A phenylalanine on a loop of the target, an MmcQ-like protein from Campylobacterota, was the landmark of this binding site. Around it lay a patch of methionine, leucine and tryptophan side chains, bordered by several lysines. The starting design, a 79-residue minibinder, met this surface mainly with its first and third helices.

Target sequence: MNFEQLDTYIRAKQGVTFDYPFDEKVRVYRIAEKMFALTSEDRPISVNLKFDPLYALELRSLYKGIIAGYHMNKKHWNTVTVEDSDVDDETVKELIDHSYDLVYEKLTKKQKALLG

Starting binder sequence: PPPSLENQIKLSIVQEITDGLMMIYFQVQDIDDYEEVGEEDTEEKEKESEALEDEIQATLKEMSYIFAVLMSIRAALLQ

All the structures and outcomes described here were computed from models of the interface, and none was measured.

## Mutant 1: positions 22 and 34

Changing binder Met22 to Ile and Tyr34 to Ala left predicted binding about as it was. On helix 1, Ile22 kept the contact with target Phe22 and also reached His71. On helix 2, alanine gave up the tyrosine's packing against target Lys75 and His76 and its hydrogen bond to the latter. New contacts elsewhere, including a hydrogen bond from binder Gln29 to target Arg30, may have compensated. The starting design stayed in place.

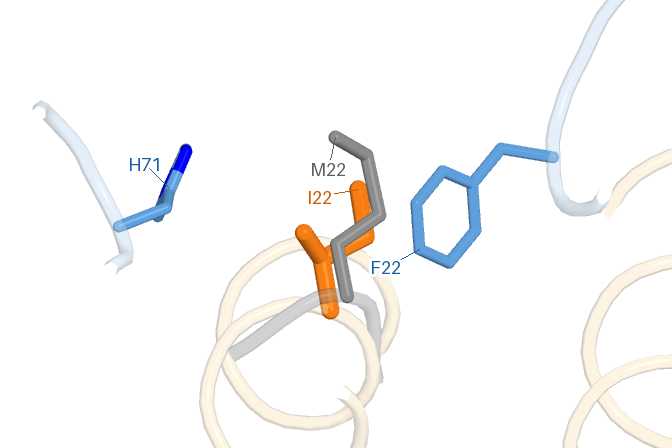
Binder Met22 to Ile beside target Phe22 and His71, with the old side chain gray, the new one orange and target residues blue. Dashes in these pictures mark polar contacts in a single prediction; only those that persist from model to model count as bonds in the text.

## Mutant 2: position 26

The mutation Phe26 to Ile outperformed the starting design in the predictions. From helix 1, the phenylalanine had rested on target Phe22, Met35, Leu38 and Met72. Isoleucine kept both methionines and traded the other two for Trp77, while binder Tyr34 lost its hold on target His76. The compact, branched side chain probably fitted this hydrophobic patch better than the ring. This became the best design so far.

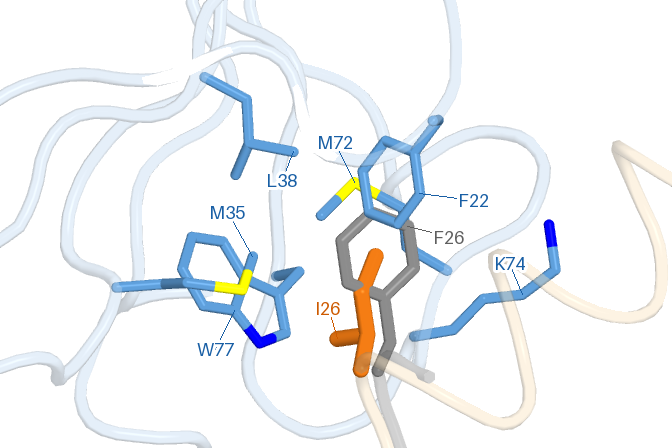
Binder Phe26 to Ile among target Phe22, Met35, Leu38, Met72 and Trp77.

## Mutant 3: positions 26 and 46

For Ile26 to Val with Glu46 to Tyr, the short answer was weaker predicted binding. Valine touched the same three target residues as isoleucine, though with one carbon fewer it may have filled the space less well. On helix 3, Tyr46 still lay against target Lys109 but lacked the glutamate's hydrogen bond to that residue's backbone. Either mutation could have been responsible, and neither was kept.

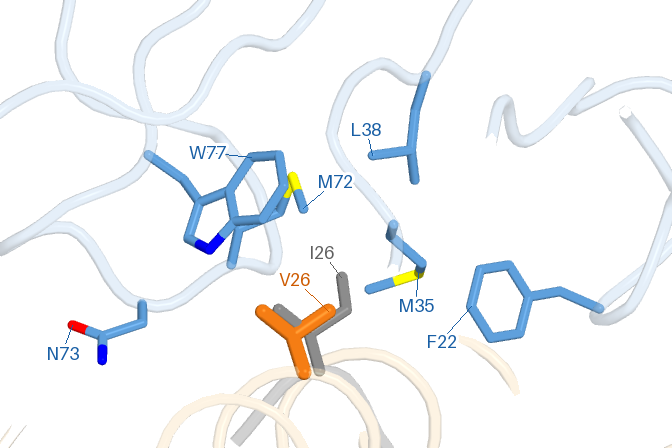
Binder Ile26 to Val, with target Met35, Met72, Trp77 and their neighbours.

## Mutant 4: positions 30 and 67

In the presence of Asp30 to Ser and Phe67 to Tyr, modelled binding appeared greatly diminished. Asp30, on helix 1, had made a salt bridge to target Lys50 and a hydrogen bond to Trp77, whereas serine merely leaned on the tryptophan. On helix 3, Tyr67 kept target Phe22 and added Asp23. Binder Tyr25 and Ile26 both slipped off target Met35. The lost charge pair seemed the likeliest cause, although the two mutations were not separated.

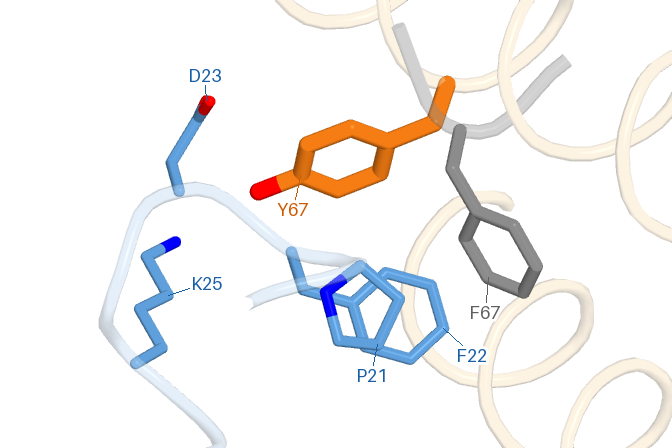
Binder Phe67 to Tyr near target Pro21, Phe22, Asp23 and Lys25.

## Mutant 5: positions 19 and 27

With Asp19 to Asn and Gln27 to Asn, the binder was predicted to hold the target about as tightly as before. Both sit on helix 1. Asn19 added a hydrogen bond to the existing contact with target His71, and Asn27 made one to target Asn73, where glutamine had had no lasting partner. Binder Asp32, however, lost a salt bridge to target Lys34. Hydrogen bonds that compete with water often gain little, which may have applied here. Mutant 2 remained the best design so far.

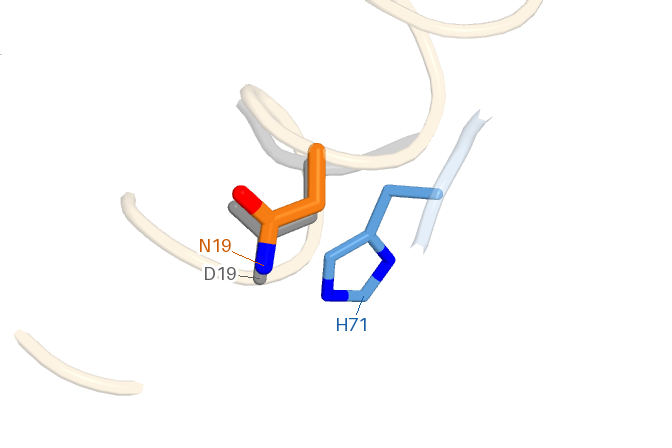
Binder Asp19 to Asn beside target His71.

## Mutant 6: position 27

Changing Gln27 to Ser did essentially nothing to computed binding. Neither side chain engaged the target consistently, so there was presumably little to lose by shortening it. The serine was not kept.

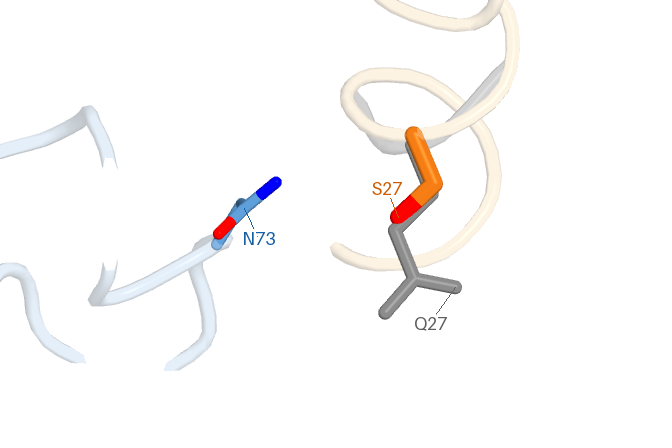
Binder Gln27 to Ser near target Asn73.

## Mutant 7: positions 19 and 29

The pair Asp19 to Leu and Gln29 to Tyr fell far below the best design so far in predicted binding. Leu19 only grazed target His71, against which the aspartate had packed. Late in helix 1, Tyr29 retained the glutamine's packing on target Lys34 and Met35, but exchanged a backbone hydrogen bond with Lys34 for a bond to the main chain of Met35. These modest changes hardly explained so large a drop, though the ring may have been too bulky there.

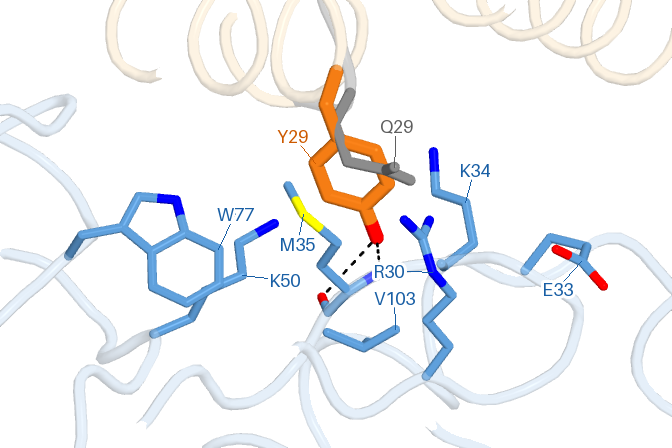
Binder Gln29 to Tyr among target Arg30, Glu33, Lys34, Met35 and Lys50.

## Mutant 8: positions 19 and 27

For Asp19 to Asn with Gln27 to Asp, the prediction came down to no real change. Asn19 lay against target His71 as the aspartate had, this time without a hydrogen bond, and Asp27 only brushed target Asn73. Moving a negative charge along this edge of helix 1 seemed to matter little, and the pair was set aside.

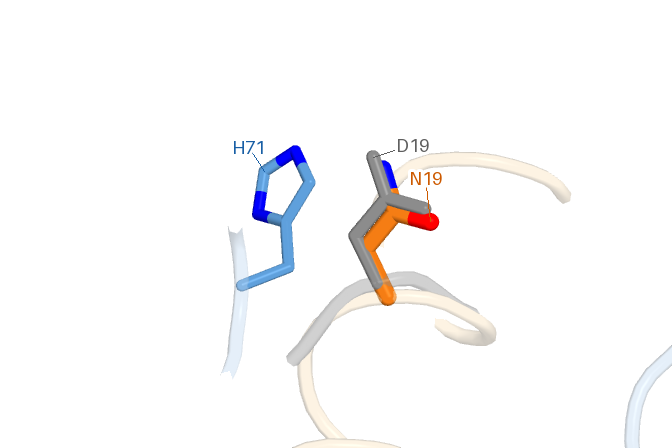
Binder Asp19 to Asn next to target His71.

## Mutant 9: positions 46 and 67

With Glu46 to Arg and Phe67 to Leu present, binding appeared reduced in the model. Arg46 lost both the packing and the hydrogen bond at target Lys109, plausibly because a positive side chain was unwelcome beside that lysine-rich stretch. Leu67 still met target Phe22 but could offer no ring-to-ring contact. Binder Glu53 also stopped packing against target Lys34. The loss could not be assigned to either mutation alone.

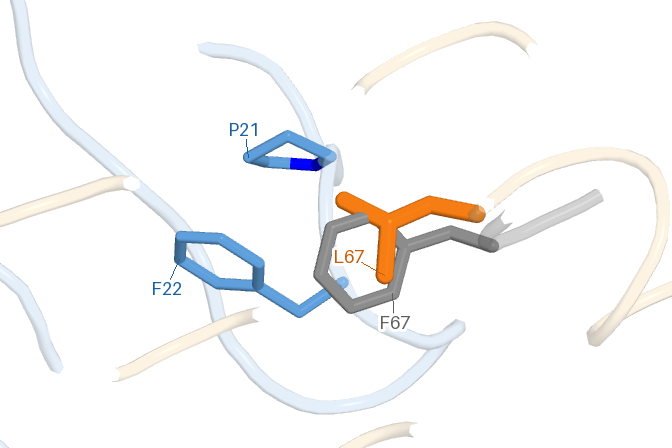
Binder Phe67 to Leu beside target Pro21 and Phe22.

## Mutant 10: positions 29 and 49

Carrying Gln29 to Asp and Ser49 to Arg, the binder was predicted to bind more tightly. Asp29 preserved the backbone hydrogen bond with target Lys34 and the packing on Met35, and added a salt bridge to Lys34 and a hydrogen bond to the Met35 main chain. On helix 3, Arg49 settled against target Thr108, which serine had scarcely reached, and binder Asp30 gained packing on target Trp77. A short acid appeared well suited to position 29, but the arginine may have shared the credit. Both were carried forward in the new best design so far.

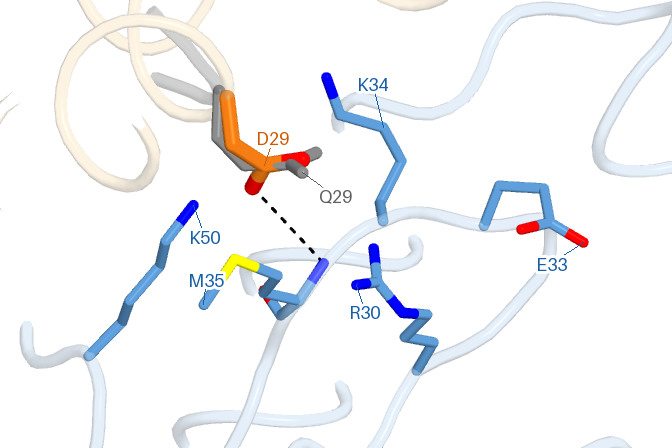
Binder Gln29 to Asp with target Arg30, Glu33, Lys34, Met35 and Lys50.

## Mutant 11: position 34

What Tyr34 to Asp did to predicted binding was leave it much the same. The tyrosine's hydrogen bond to target Asn73 gave way to a salt bridge with Lys75 and a hydrogen bond to His76. One set of polar contacts apparently served as well as the other, and the tyrosine stayed.

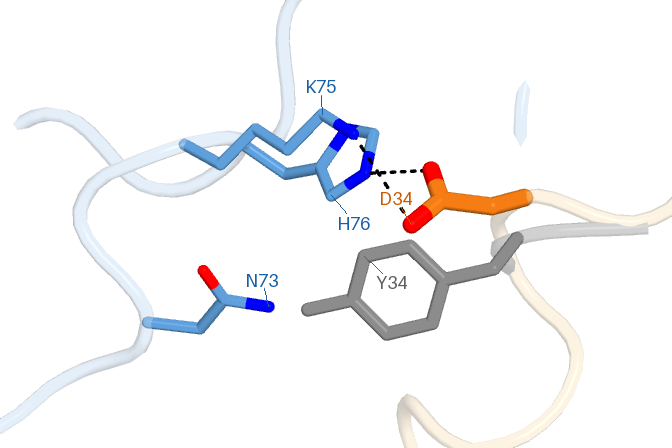
Binder Tyr34 to Asp near target Asn73, Lys75 and His76.

## Mutant 12: positions 23 and 34

Together, Met23 to Lys and Tyr34 to Asn roughly matched the best design so far in computed binding. On helix 1, Lys23 rested on target His71 as methionine had, probably through its long aliphatic stem. At position 34 the hydrogen bond moved from target Asn73 to Lys75. Binder Asp30 lost its packing on target Trp77 without evident net cost. Neither mutation was retained.

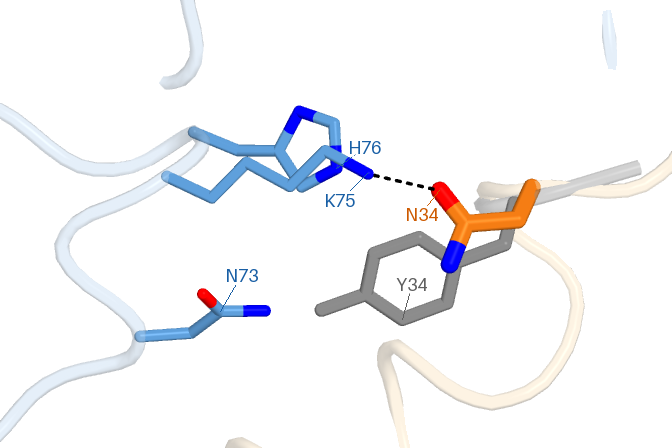
Binder Tyr34 to Asn near target Asn73, Lys75 and His76.

## Mutant 13: positions 49 and 67

In short, Arg49 to Asp with Phe67 to Ile was expected to bind worse. Asp49 all but lost the arginine's contact with target Thr108. Ile67 remained on target Phe22, which binder Ile26 now touched too. Either the shorter, oppositely charged residue at 49 or the missing ring at 67 could have accounted for the decline.

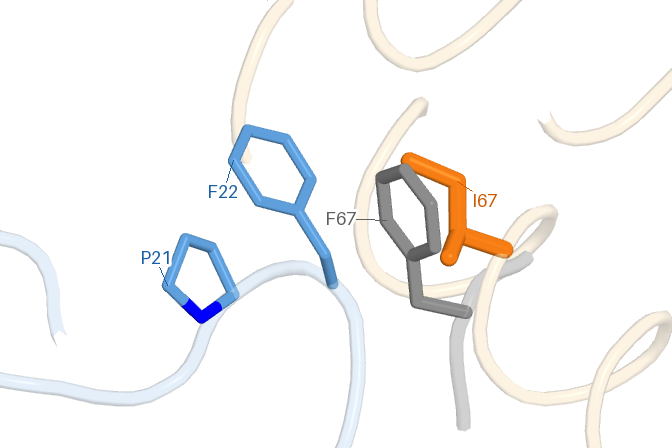
Binder Phe67 to Ile beside target Pro21 and Phe22.

## Mutant 14: positions 33 and 64

In the presence of Asp33 to Pro and Ser64 to Glu, modelled binding appeared enhanced. On helix 2, proline surrendered the aspartate's salt bridge to target Lys50 and its backbone hydrogen bond to Lys106, which it now only skimmed. On helix 3, where serine had found no steady partner, Glu64 packed against target Pro21 and formed a salt bridge with Arg30, despite lying near the like charge of the target's Asp19.

Nearby contacts shifted too. Binder Asp29 and Asp32 lost their salt bridges to target Lys34, Asp32 paired with target Lys106 instead, and binder Tyr34 left target Asn73 and packed on Lys106. The gain may have come from the new charge pair at 64, from proline resetting this segment, or from both. This became the best design so far.

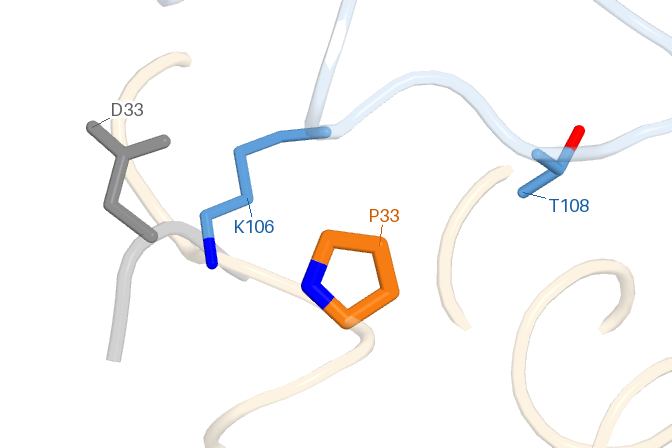
Binder Asp33 to Pro near target Lys106 and Thr108, with the old binder laid onto the new pose.

## Mutant 15: positions 29 and 32

With Asp29 to Tyr and Asp32 to Tyr, the binder was predicted to bind far less tightly. Tyr29 replaced the hydrogen bonds to target Lys34 and Met35 with bonds to Arg30 and the backbone of Glu33. In the loop after helix 1, Tyr32 lost the salt bridge to target Lys106 and nearly all contact with it. Binder Asp30 stopped packing on target Trp77, and binder Tyr34 came off target Leu107, suggesting that the two rings had disturbed their neighbours as well as removing two acids.

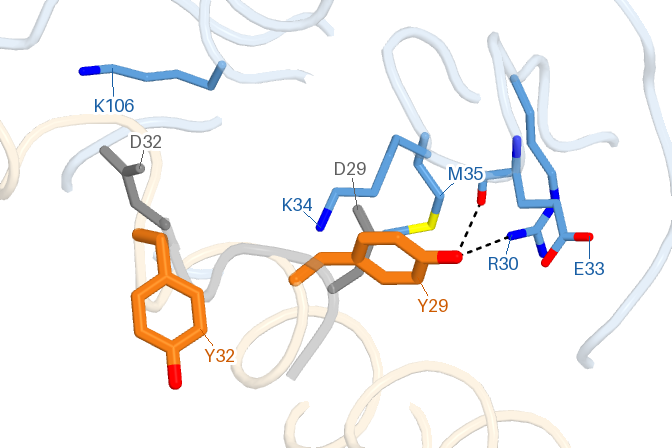
Binder Asp29 to Tyr and Asp32 to Tyr with target Arg30, Glu33, Lys34, Met35 and Lys106.

## Mutant 16: positions 30 and 32

The effect of Asp30 to Lys and Asp32 to Glu was to weaken predicted binding. Lys30 forfeited the salt bridge to target Lys50 and the hydrogen bonds to Asn73 and Trp77, lying instead against Asn73 and His76 and bonding to the histidine. Repulsion from Lys50 may have turned it away. Glu32 touched target Lys106 without forming the salt bridge, and binder Asp29 and Tyr34 each lost a hydrogen bond to the target backbone. Both mutations may have contributed.

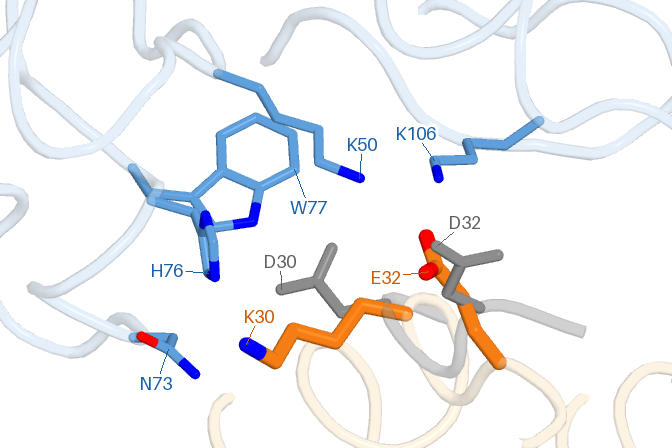
Binder Asp30 to Lys and Asp32 to Glu with target Lys50, Asn73, His76, Trp77 and Lys106.

## Mutant 17: positions 30 and 34

The combination of Asp30 to Tyr and Tyr34 to Asp underperformed the best design so far in the predictions. Tyr30 exchanged the network with target Lys50, Asn73 and Trp77 for packing and a hydrogen bond at His76. Asp34 formed a salt bridge with target Lys106 but gave up the tyrosine's packing there and its hold on Leu107. Binder Asp29 took over the pairing with target Lys50, apparently without making up for these losses.

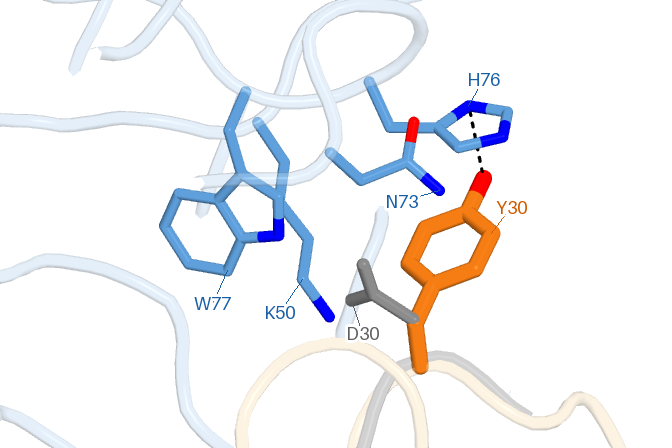
Binder Asp30 to Tyr among target Lys50, Asn73, His76 and Trp77.

## The overall best design

Mutant 14 finished on top, with predicted binding far better than that of the start. It carried Phe26 to Ile, Gln29 to Asp, Asp33 to Pro, Ser49 to Arg and Ser64 to Glu.

Final binder sequence: PPPSLENQIKLSIVQEITDGLMMIYIQVDDIDPYEEVGEEDTEEKEKEREALEDEIQATLKEMEYIFAVLMSIRAALLQ

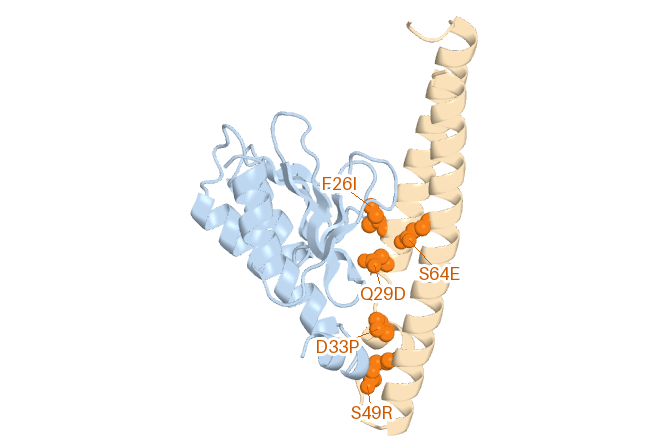
The whole final complex, with the target pale blue, the binder pale orange and the side chains that differ from the start as orange spheres.

## What the target wanted from a binder

At the hydrophobic centre, the predictions favored isoleucine at binder position 26, against target Met35, Met72 and Trp77. This was the only gain traced to a single mutation. Binder Met22, Tyr25 and Phe67 gathered around target Phe22. Every mutant that replaced Phe67 fared worse, though always alongside a second mutation, so phenylalanine remained the safer choice.

Around that centre, the models favored acids facing the target's basic residues: binder Asp30 at Lys50, Asp32 at Lys106, Glu53 at Lys34 and Glu64 at Arg30. Binder Asp29 and Glu46 added hydrogen bonds to the target backbone at Met35 and Lys109. Asp29 arrived with Arg49, and Glu64 with Pro33, so their individual worth stayed uncertain, although only the acids made firm contacts in the final model.

Binder positions 19, 23 and 27 tolerated the polar replacements tried, and position 34 accepted smaller residues, at least before it settled against target Lys106. With the caveat that these all came from paired mutations, the predictions argued against tyrosine at 29, valine at 26, aspartate at 49, and replacing Asp30, Asp32 or Glu46.